# Minibinder replacements against HupF/C

Target, hydrogenase expression/formation protein HupF/C: MCLAIPGRILELRDDRMALVDMGGITRRVSLDLLEGVGVGDWVTIHVGFAISRIDETEARQTLELLRQIADAMEDPALAGLPVDEPSQAPESRGGPRALR

Starting binder, 72 residues: SREFARRILRILRRLLKRSRDRGNERAYRIVKRFLDYFEYLAEELGFTDEELEELFAENGFFEYLEAIARAQ

Here is the predicted structure of the unmutated complex.
Amino acid sequence: MCLAIPGRILELRDDRMALVDMGGITRRVSLDLLEGVGVGDWVTIHVGFAISRIDETEARQTLELLRQIADAMEDPALAGLPVDEPSQAPESRGGPRALR
Amino acid sequence: SREFARRILRILRRLLKRSRDRGNERAYRIVKRFLDYFEYLAEELGFTDEELEELFAENGFFEYLEAIARAQ
Repeated sequence: MCLAIPGRILELRDDRMALVDMGGITRRVSLDLLEGVGVGDWVTIHVGFAISRIDETEARQTLELLRQIADAMEDPALAGLPVDEPSQAPESRGGPRALR
Repeated sequence: SREFARRILRILRRLLKRSRDRGNERAYRIVKRFLDYFEYLAEELGFTDEELEELFAENGFFEYLEAIARAQ
């Protein structure tokens, strides 16, 4: 498993390079590892390479997560506040138990 | 650099707890996917906190998040 950022191909360039919109920012990306992609296609990007195709719905869902993380990084309230909401810690109640 | 990795981990842990407490199953699964990736690296591959920070810096993940935040 690796972290791969979705993007939409905006423009094809020479030398199998593309300009890719990655959720509001544009990056130059190599297409050397993919075939059959063009302008408008959604791809996943890892370390400057497009590594697979991804459908638009999956791409948009992933980009929304990444935006939420980025926004939370800029929010001082999340960086410094306790995690506790005014709820009690259940013992053997519902919900997942595999976390801290 | 090293500060950003710690911030991301804190944010993910807080978001995971909040999503669980609110019953937001979609948010919980999204956040848990990222945290499971960190746990896999630490537990199965033996990465230290410093090595995790180096990996995320090498991947450009931190720089991407900063760019997205500034693009707002």

The site combined a helical stretch of the target, including Leu65, Leu66, Ile69 and Met73, with its N-terminal residues and the region around Met22 and Ile25. The starting binder met it with helices 1, 2 and 4. Nothing here was measured: all structures and binding effects were computed. Each trial was made on the incumbent, the best design so far, and compared with it.

## Trial 1: Phe4Leu, Leu12Trp

Under Phe4Leu and Leu12Trp, predicted affinity moved downward. In binder helix 1, Phe4 had packed on target Met73 and Leu12 on target Ile69. The variant had no reliable pose, so neither the smaller leucine nor the bulkier tryptophan could be singled out. The starting design stayed.

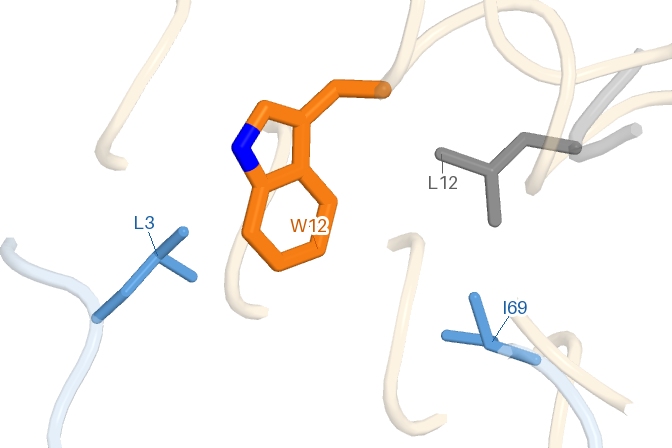
Leu12Trp laid onto the earlier pose near target Leu3 and Ile69, with the old side chain gray, the new one orange and target residues blue. Each close-up shows one of several predicted models, with close polar atoms joined by dashes; some don't hold up in repeat predictions, and the text doesn't count them.

## Trial 2: Tyr64Trp, Ala69Trp, Gln72His

Tyr64Trp, Ala69Trp and Gln72His were a probable impairment in the model. Binder Tyr64, in helix 4, had packed on target Ile5, Met22, Ile25 and Leu66 and hydrogen-bonded to the Met22 backbone. Binder Ala69 had touched target Ala70 and Glu74, and binder Gln72 had hydrogen-bonded to target Asp71. The tryptophans may have crowded this face, but no dependable pose emerged.

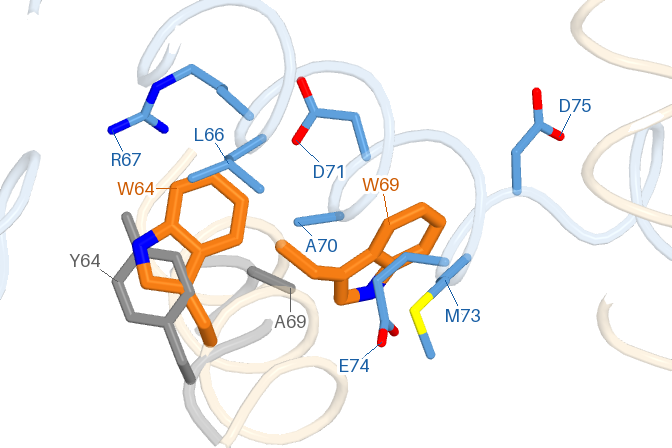
Tyr64Trp and Ala69Trp laid onto the earlier pose near target Leu66, Ala70 and Glu74.

## Trial 3: Lys17Phe, Arg26Leu

Lys17Phe with Arg26Leu pushed predicted binding sharply upward. Binder Arg26, in helix 2, had only grazed target Gln61; leucine packed on target Thr57, Glu58 and Gln61, whose side-chain carbons plausibly suited it. The pose shifted, adding hydrogen bonds from binder Asn24 to target Gln61 and from binder Arg7 to the target Met73 backbone. Binder position 17 had no lasting contact either way. The pair shared the credit and became the incumbent.

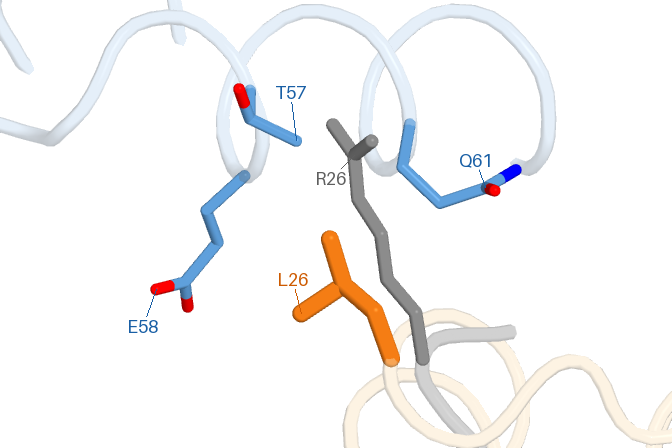
Arg26Leu beside target Thr57, Glu58 and Gln61, with the old binder laid onto the new pose.

## Trial 4: Leu26Asn, Ala67Phe, Ile68Trp

According to the prediction, Leu26Asn, Ala67Phe and Ile68Trp made the binder far worse at holding the target. Polar asparagine replaced the newly packed leucine. Large rings replaced binder Ala67, which had skimmed target Ile25 and Arg27, and binder Ile68, which had packed on target Ile25, Leu66, Arg67 and Ala70. Without a reliable pose, lost packing and crowding both remained possible causes.

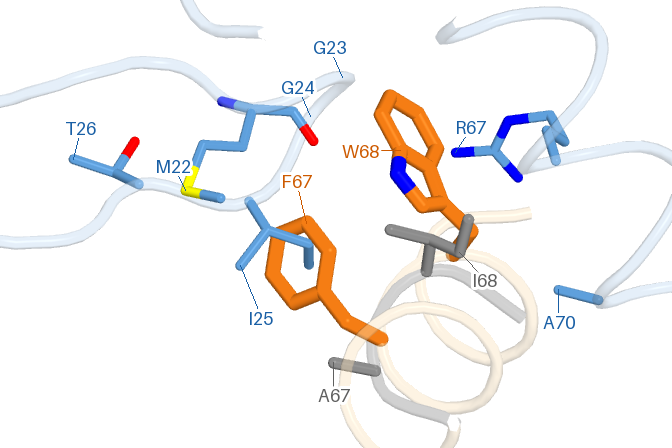
Ile68Trp and Ala67Phe laid onto the earlier pose near target Ile25, Arg67 and Ala70.

## Trial 5: Phe4Met, Arg13Lys, Leu15Tyr

Under Phe4Met, Arg13Lys and Leu15Tyr, modelled affinity fell. In binder helix 1, Met4 kept the contact with target Met73, and position 13 still had no steady partner. Leu15 had packed on target Gln68 and Ile69; tyrosine met target Leu65 and Gln68 instead. Binder Asn24 and Ala27 lost target Gln61. The larger ring may have displaced these contacts, though it was not tested alone.

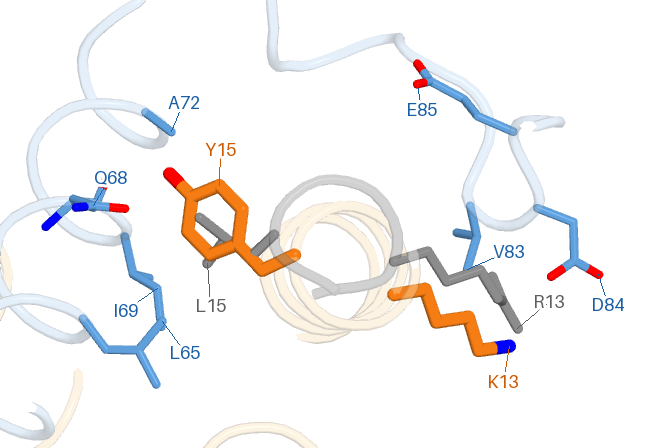
Leu15Tyr and Arg13Lys with target Leu65, Gln68 and Ile69.

## Trial 6: Phe17Lys, Ala27Asp

Phe17Lys with Ala27Asp was a probable large impairment, as computed. Binder Ala27, in helix 2, had packed on target Gln61 and Leu65. Aspartate kept Gln61, adding a backbone hydrogen bond, but lost Leu65. Binder Glu25 came near the like-charged target Glu64, and binder Leu15 left target Ile69. Repulsion and lost packing may both have contributed. Binder position 17 remained without steady contact.

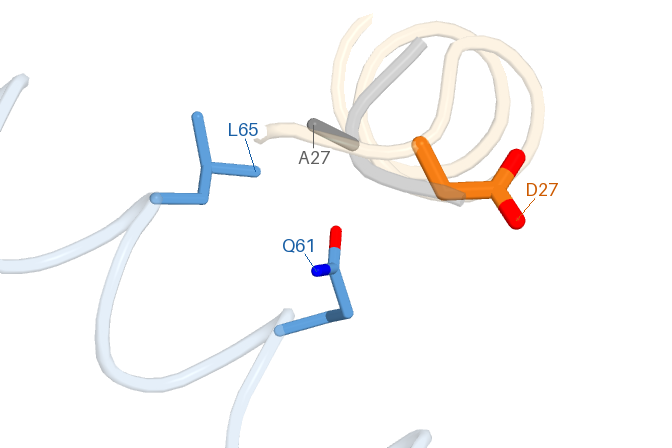
Ala27Asp with target Gln61 and Leu65.

## Trial 7: Leu26Arg, Ala69Leu, Gln72Asp

Leu26Arg, Ala69Leu and Gln72Asp drove predicted binding far downward. They removed the binder leucine packed on target Thr57, Glu58 and Gln61, enlarged the alanine facing target Ala70 and Glu74, and made the terminal residue, which had grazed target Arg67, acidic. No trustworthy pose remained to separate the effects.

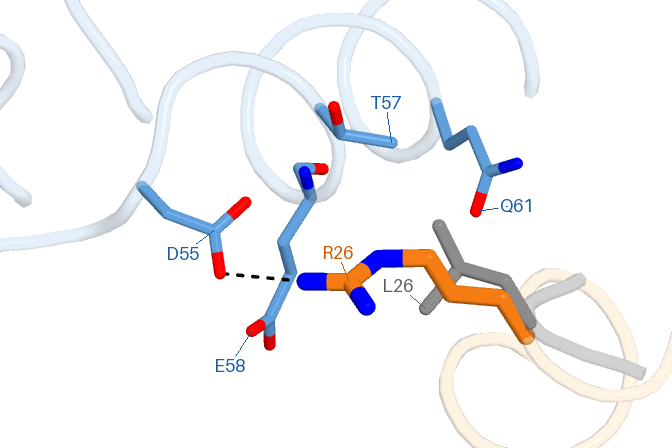
Leu26Arg with target Thr57, Glu58 and Gln61.

## Trial 8: Leu26Arg, Ala27Asp

In the prediction, Leu26Arg and Ala27Asp left the binder much worse at holding the target. Adjacent nonpolar residues of binder helix 2, which had covered target Thr57, Glu58, Gln61 and Leu65, both became charged. The pose was uncertain, and the nearby target Glu58 apparently did not make arginine a good substitute.

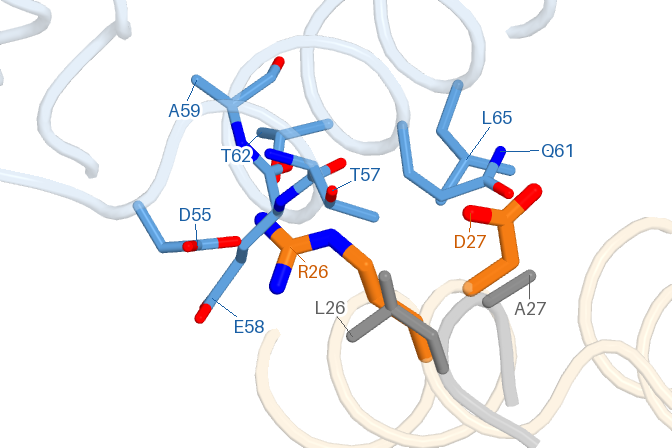
Leu26Arg and Ala27Asp laid onto the earlier pose near target Glu58, Gln61 and Leu65.

## Trial 9: Ala27Asp, Asn59Ser

Under Ala27Asp and Asn59Ser, computed affinity dropped steeply. Binder Ala27 had packed on target Gln61 and Leu65, whereas binder Asn59, in helix 3, had only brushed target His46 and Val47. The variant gave no reliable pose to explain the loss.

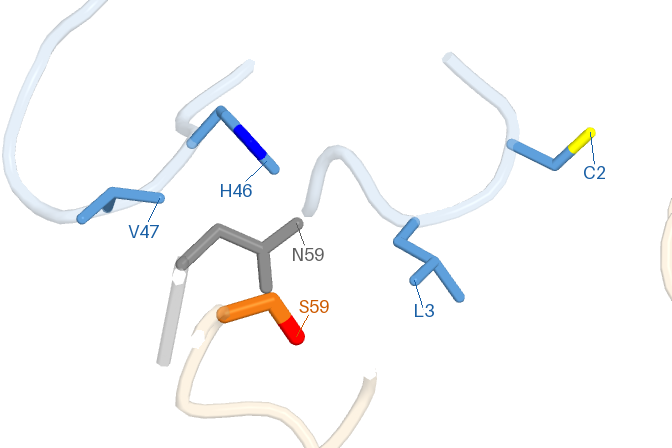
Asn59Ser with target Leu3, His46 and Val47.

## Trial 10: Arg7Ile, Leu65Met, Ile68Tyr

Arg7Ile, Leu65Met and Ile68Tyr amounted to a large predicted impairment. At binder position 7, isoleucine lost arginine's packing on target Met73 and could not replace its hydrogen bond. Binder Met65 traded target Ile69 for Met73, and binder Tyr68 kept only target Arg67, leaving Ile25, Leu66 and Ala70. Binder Tyr64 also lost its hydrogen bond. The damage was too widespread to assign to one replacement.

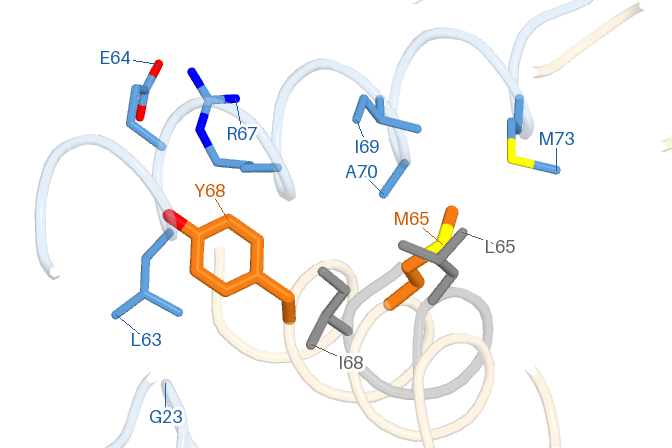
Ile68Tyr and Leu65Met with target Arg67, Ile69, Ala70 and Met73.

## Trial 11: Ala27Asp

Ala27Asp alone pushed predicted binding downward. Binder Asp27 made a backbone hydrogen bond to target Gln61 but gave up alanine's packing on target Gln61 and Leu65. Binder Leu15 lost target Ile69, and binder Asn24 lost its bond to Gln61. In this background, the new bond apparently did not repay those losses. The decline was milder than in trials 6, 8 and 9, suggesting that the accompanying replacements had added harm there.

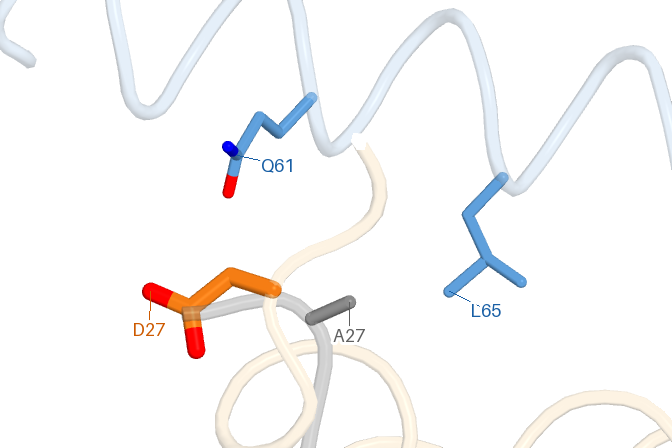
Ala27Asp with target Gln61 and Leu65.

## Trial 12: Tyr64Thr

According to the model, Tyr64Thr made the binder far worse at holding the target. Binder Tyr64 had spanned target Ile5, Met22 and Leu66 and hydrogen-bonded to the Met22 backbone. Threonine reached only Ile5. The pose shifted, and binder Ile68 lost target Ile25 and Ala70. A short side chain probably could not fill this hydrophobic patch, even though it kept a hydroxyl.

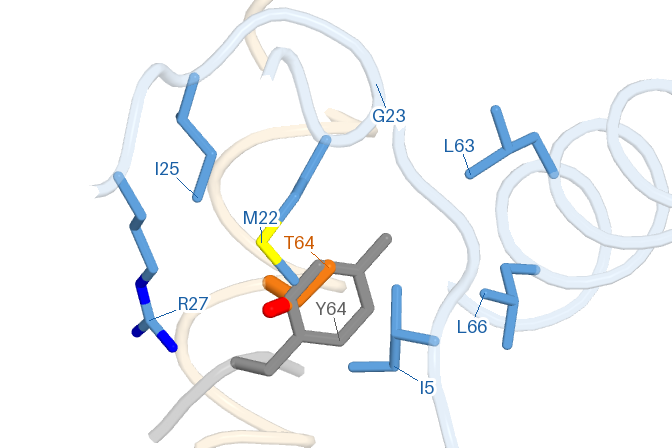
Tyr64Thr with target Ile5, Met22 and Leu66.

## Trial 13: Phe17Lys, Ala27Asp, Leu55His

Under Phe17Lys, Ala27Asp and Leu55His, predicted affinity moved upward, and all three entered the incumbent. Binder Asp27 again exchanged packing for a backbone hydrogen bond to target Gln61, while binder Leu26 left target Thr57 and packed on Glu64, Leu65 and Gln68. Only Leu55His, in binder helix 3, distinguished this variant from trial 6, so it made the difference in this background. Neither leucine nor histidine there touched the target steadily, leaving the reason unclear.

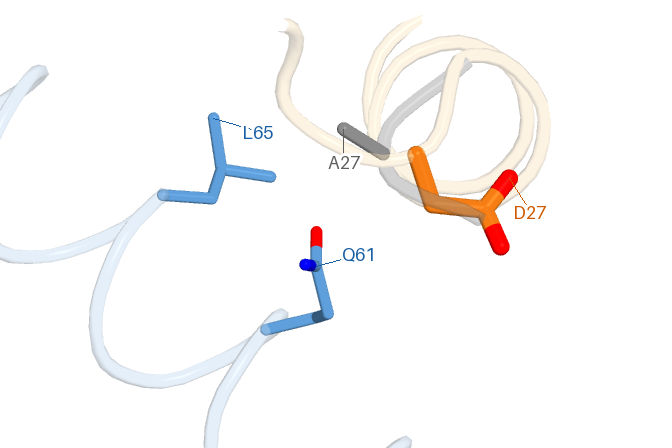
Ala27Asp with target Gln61 and Leu65.

## Trial 14: Ile8Val, Leu26Asn, Ile68Lys

Ile8Val, Leu26Asn and Ile68Lys were a probable severe impairment in the model. Valine shortened the binder side chain on target Ile69 and Met73, and asparagine put a polar group where leucine had met target Leu65. Lysine replaced the isoleucine on target Ile25, Arg67 and Ala70, potentially bringing like charges together. No dependable pose was available to test these explanations.

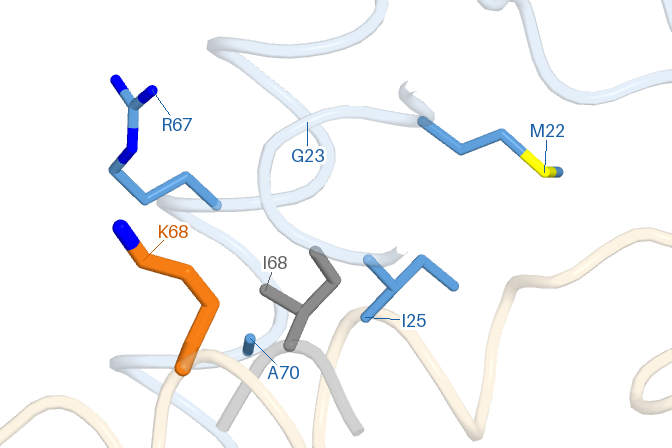
Ile68Lys with target Ile25, Arg67 and Ala70.

## Trial 15: Phe61Tyr

Phe61Tyr sent predicted binding sharply downward. Binder Phe61, in helix 4, had packed on target Leu3 and Leu66. Tyrosine hydrogen-bonded to the Leu3 backbone and reached target Ile5, but left Leu66. Binder Phe56 lost target Leu3, and binder Glu63 lost its salt bridge with target Arg27. Accommodating the hydroxyl seemed to cost more than its bond returned.

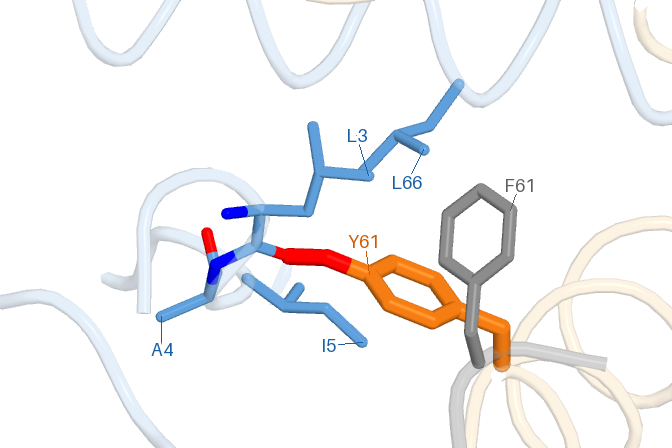
Phe61Tyr with target Leu3, Ile5 and Leu66, with the old binder laid onto the new pose.

## Trial 16: Tyr64Glu

By the prediction, Tyr64Glu made the binder much worse at holding the target. Binder Glu64 still touched target Ile5 and Met22 and formed a salt bridge with target Arg27, but binder Glu63 lost its own bridge to that arginine. The Leu66 packing and Met22 hydrogen bond disappeared. As with threonine, the pose shifted and binder Ile68 left target Ile25 and Ala70, suggesting that tyrosine helped seat helix 4.

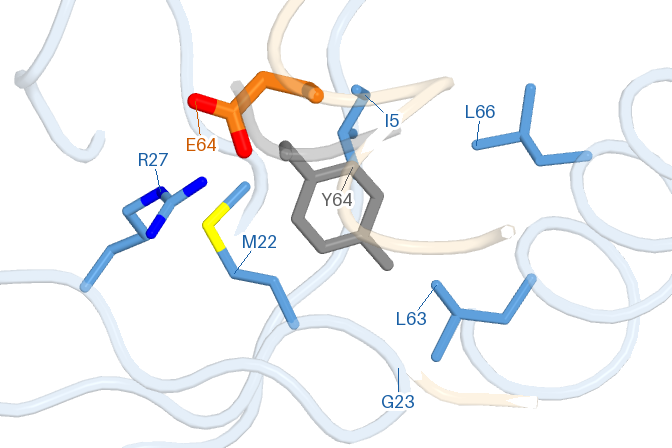
Tyr64Glu with target Ile5, Met22, Arg27 and Leu66.

## Trial 17: Arg10Met

Under Arg10Met, computed affinity rose, and the variant became the incumbent. Binder Arg10, in helix 1, had just brushed target Gly80 and Leu81; methionine had no steady partner. Binder Ile68 exchanged target Arg67 for the hydrophobic Leu66. These small changes did not clearly explain the gain.

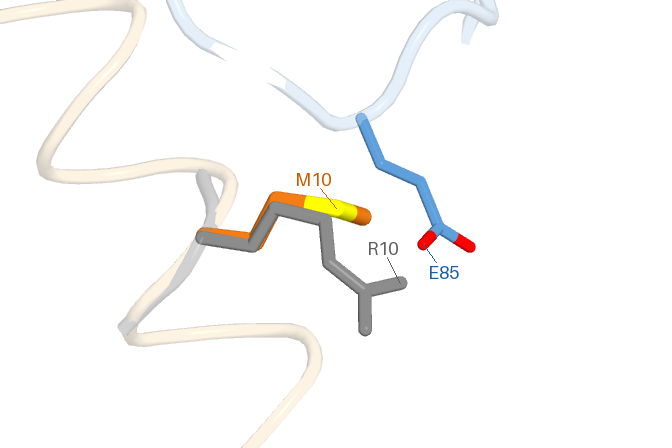
Arg10Met with target Glu85, with the old binder laid onto the new pose.

## Trial 18: Leu65Val

Leu65Val was a probable large impairment, as modelled. Binder Leu65, in helix 4, had packed on target Ile69; the shorter valine met target Ala70 instead. The pose shifted, and binder Ile8 also lost Ile69. Leucine's shape apparently mattered, since the longer methionine in trial 10 had left Ile69 too.

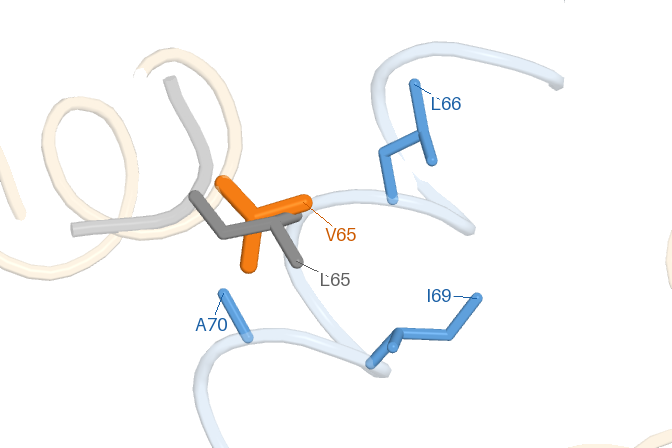
Leu65Val with target Leu66, Ile69 and Ala70.

## The resulting design

The best design came from trial 17: SREFARRILMILRRLLKRSRDRGNELDYRIVKRFLDYFEYLAEELGFTDEELEEHFAENGFFEYLEAIARAQ

It carried Arg10Met, Arg26Leu, Ala27Asp and Leu55His, with position 17 back at lysine. Its modelled interface was confident, and its predicted binding was far better than that of the start.

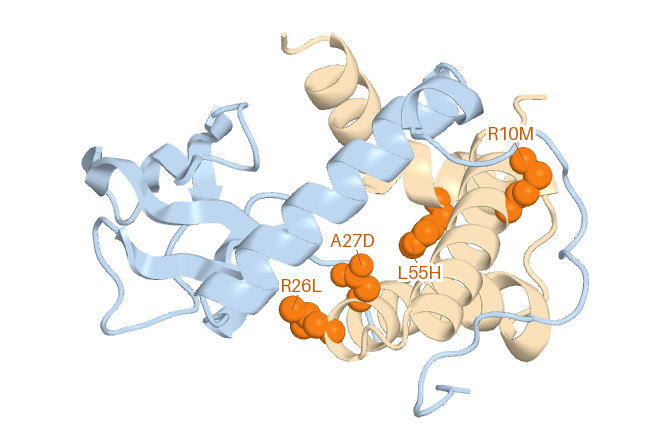
The final complex, with the target pale blue, the binder pale orange and side chains differing from the start as orange spheres.

## What the predictions favored

The predictions favored closely fitted hydrophobic packing. In binder helix 4, that meant phenylalanine at 61 against target Leu3 and Leu66, tyrosine at 64 across target Ile5, Met22 and Leu66, and leucine at 65 on target Ile69. Single replacements supported all three. Binder Ile68 on target Ile25 and Ala70, and binder Phe4, Ile8, Ile11 and Leu15 around target Ile69 and Met73, extended the surface. Binder Phe34 and Tyr37 covered target Leu3.

Binder position 26 appeared to need a nonpolar side chain near target Glu58 and Gln61, although it was never changed alone. Polar support came from binder Arg7 to the target Met73 backbone, binder Arg29 and Arg33 to target Glu58, and binder Glu63 to target Arg27. Binder Asp27 was favored only in the variants carrying His55, and neither His55 nor Met10 worked through steady direct contact.

The predictions argued against shortening binder Tyr64 or Leu65, against combinations adding bulk at binder positions 67 to 69, and against trading established packing for a new hydrogen bond or salt bridge.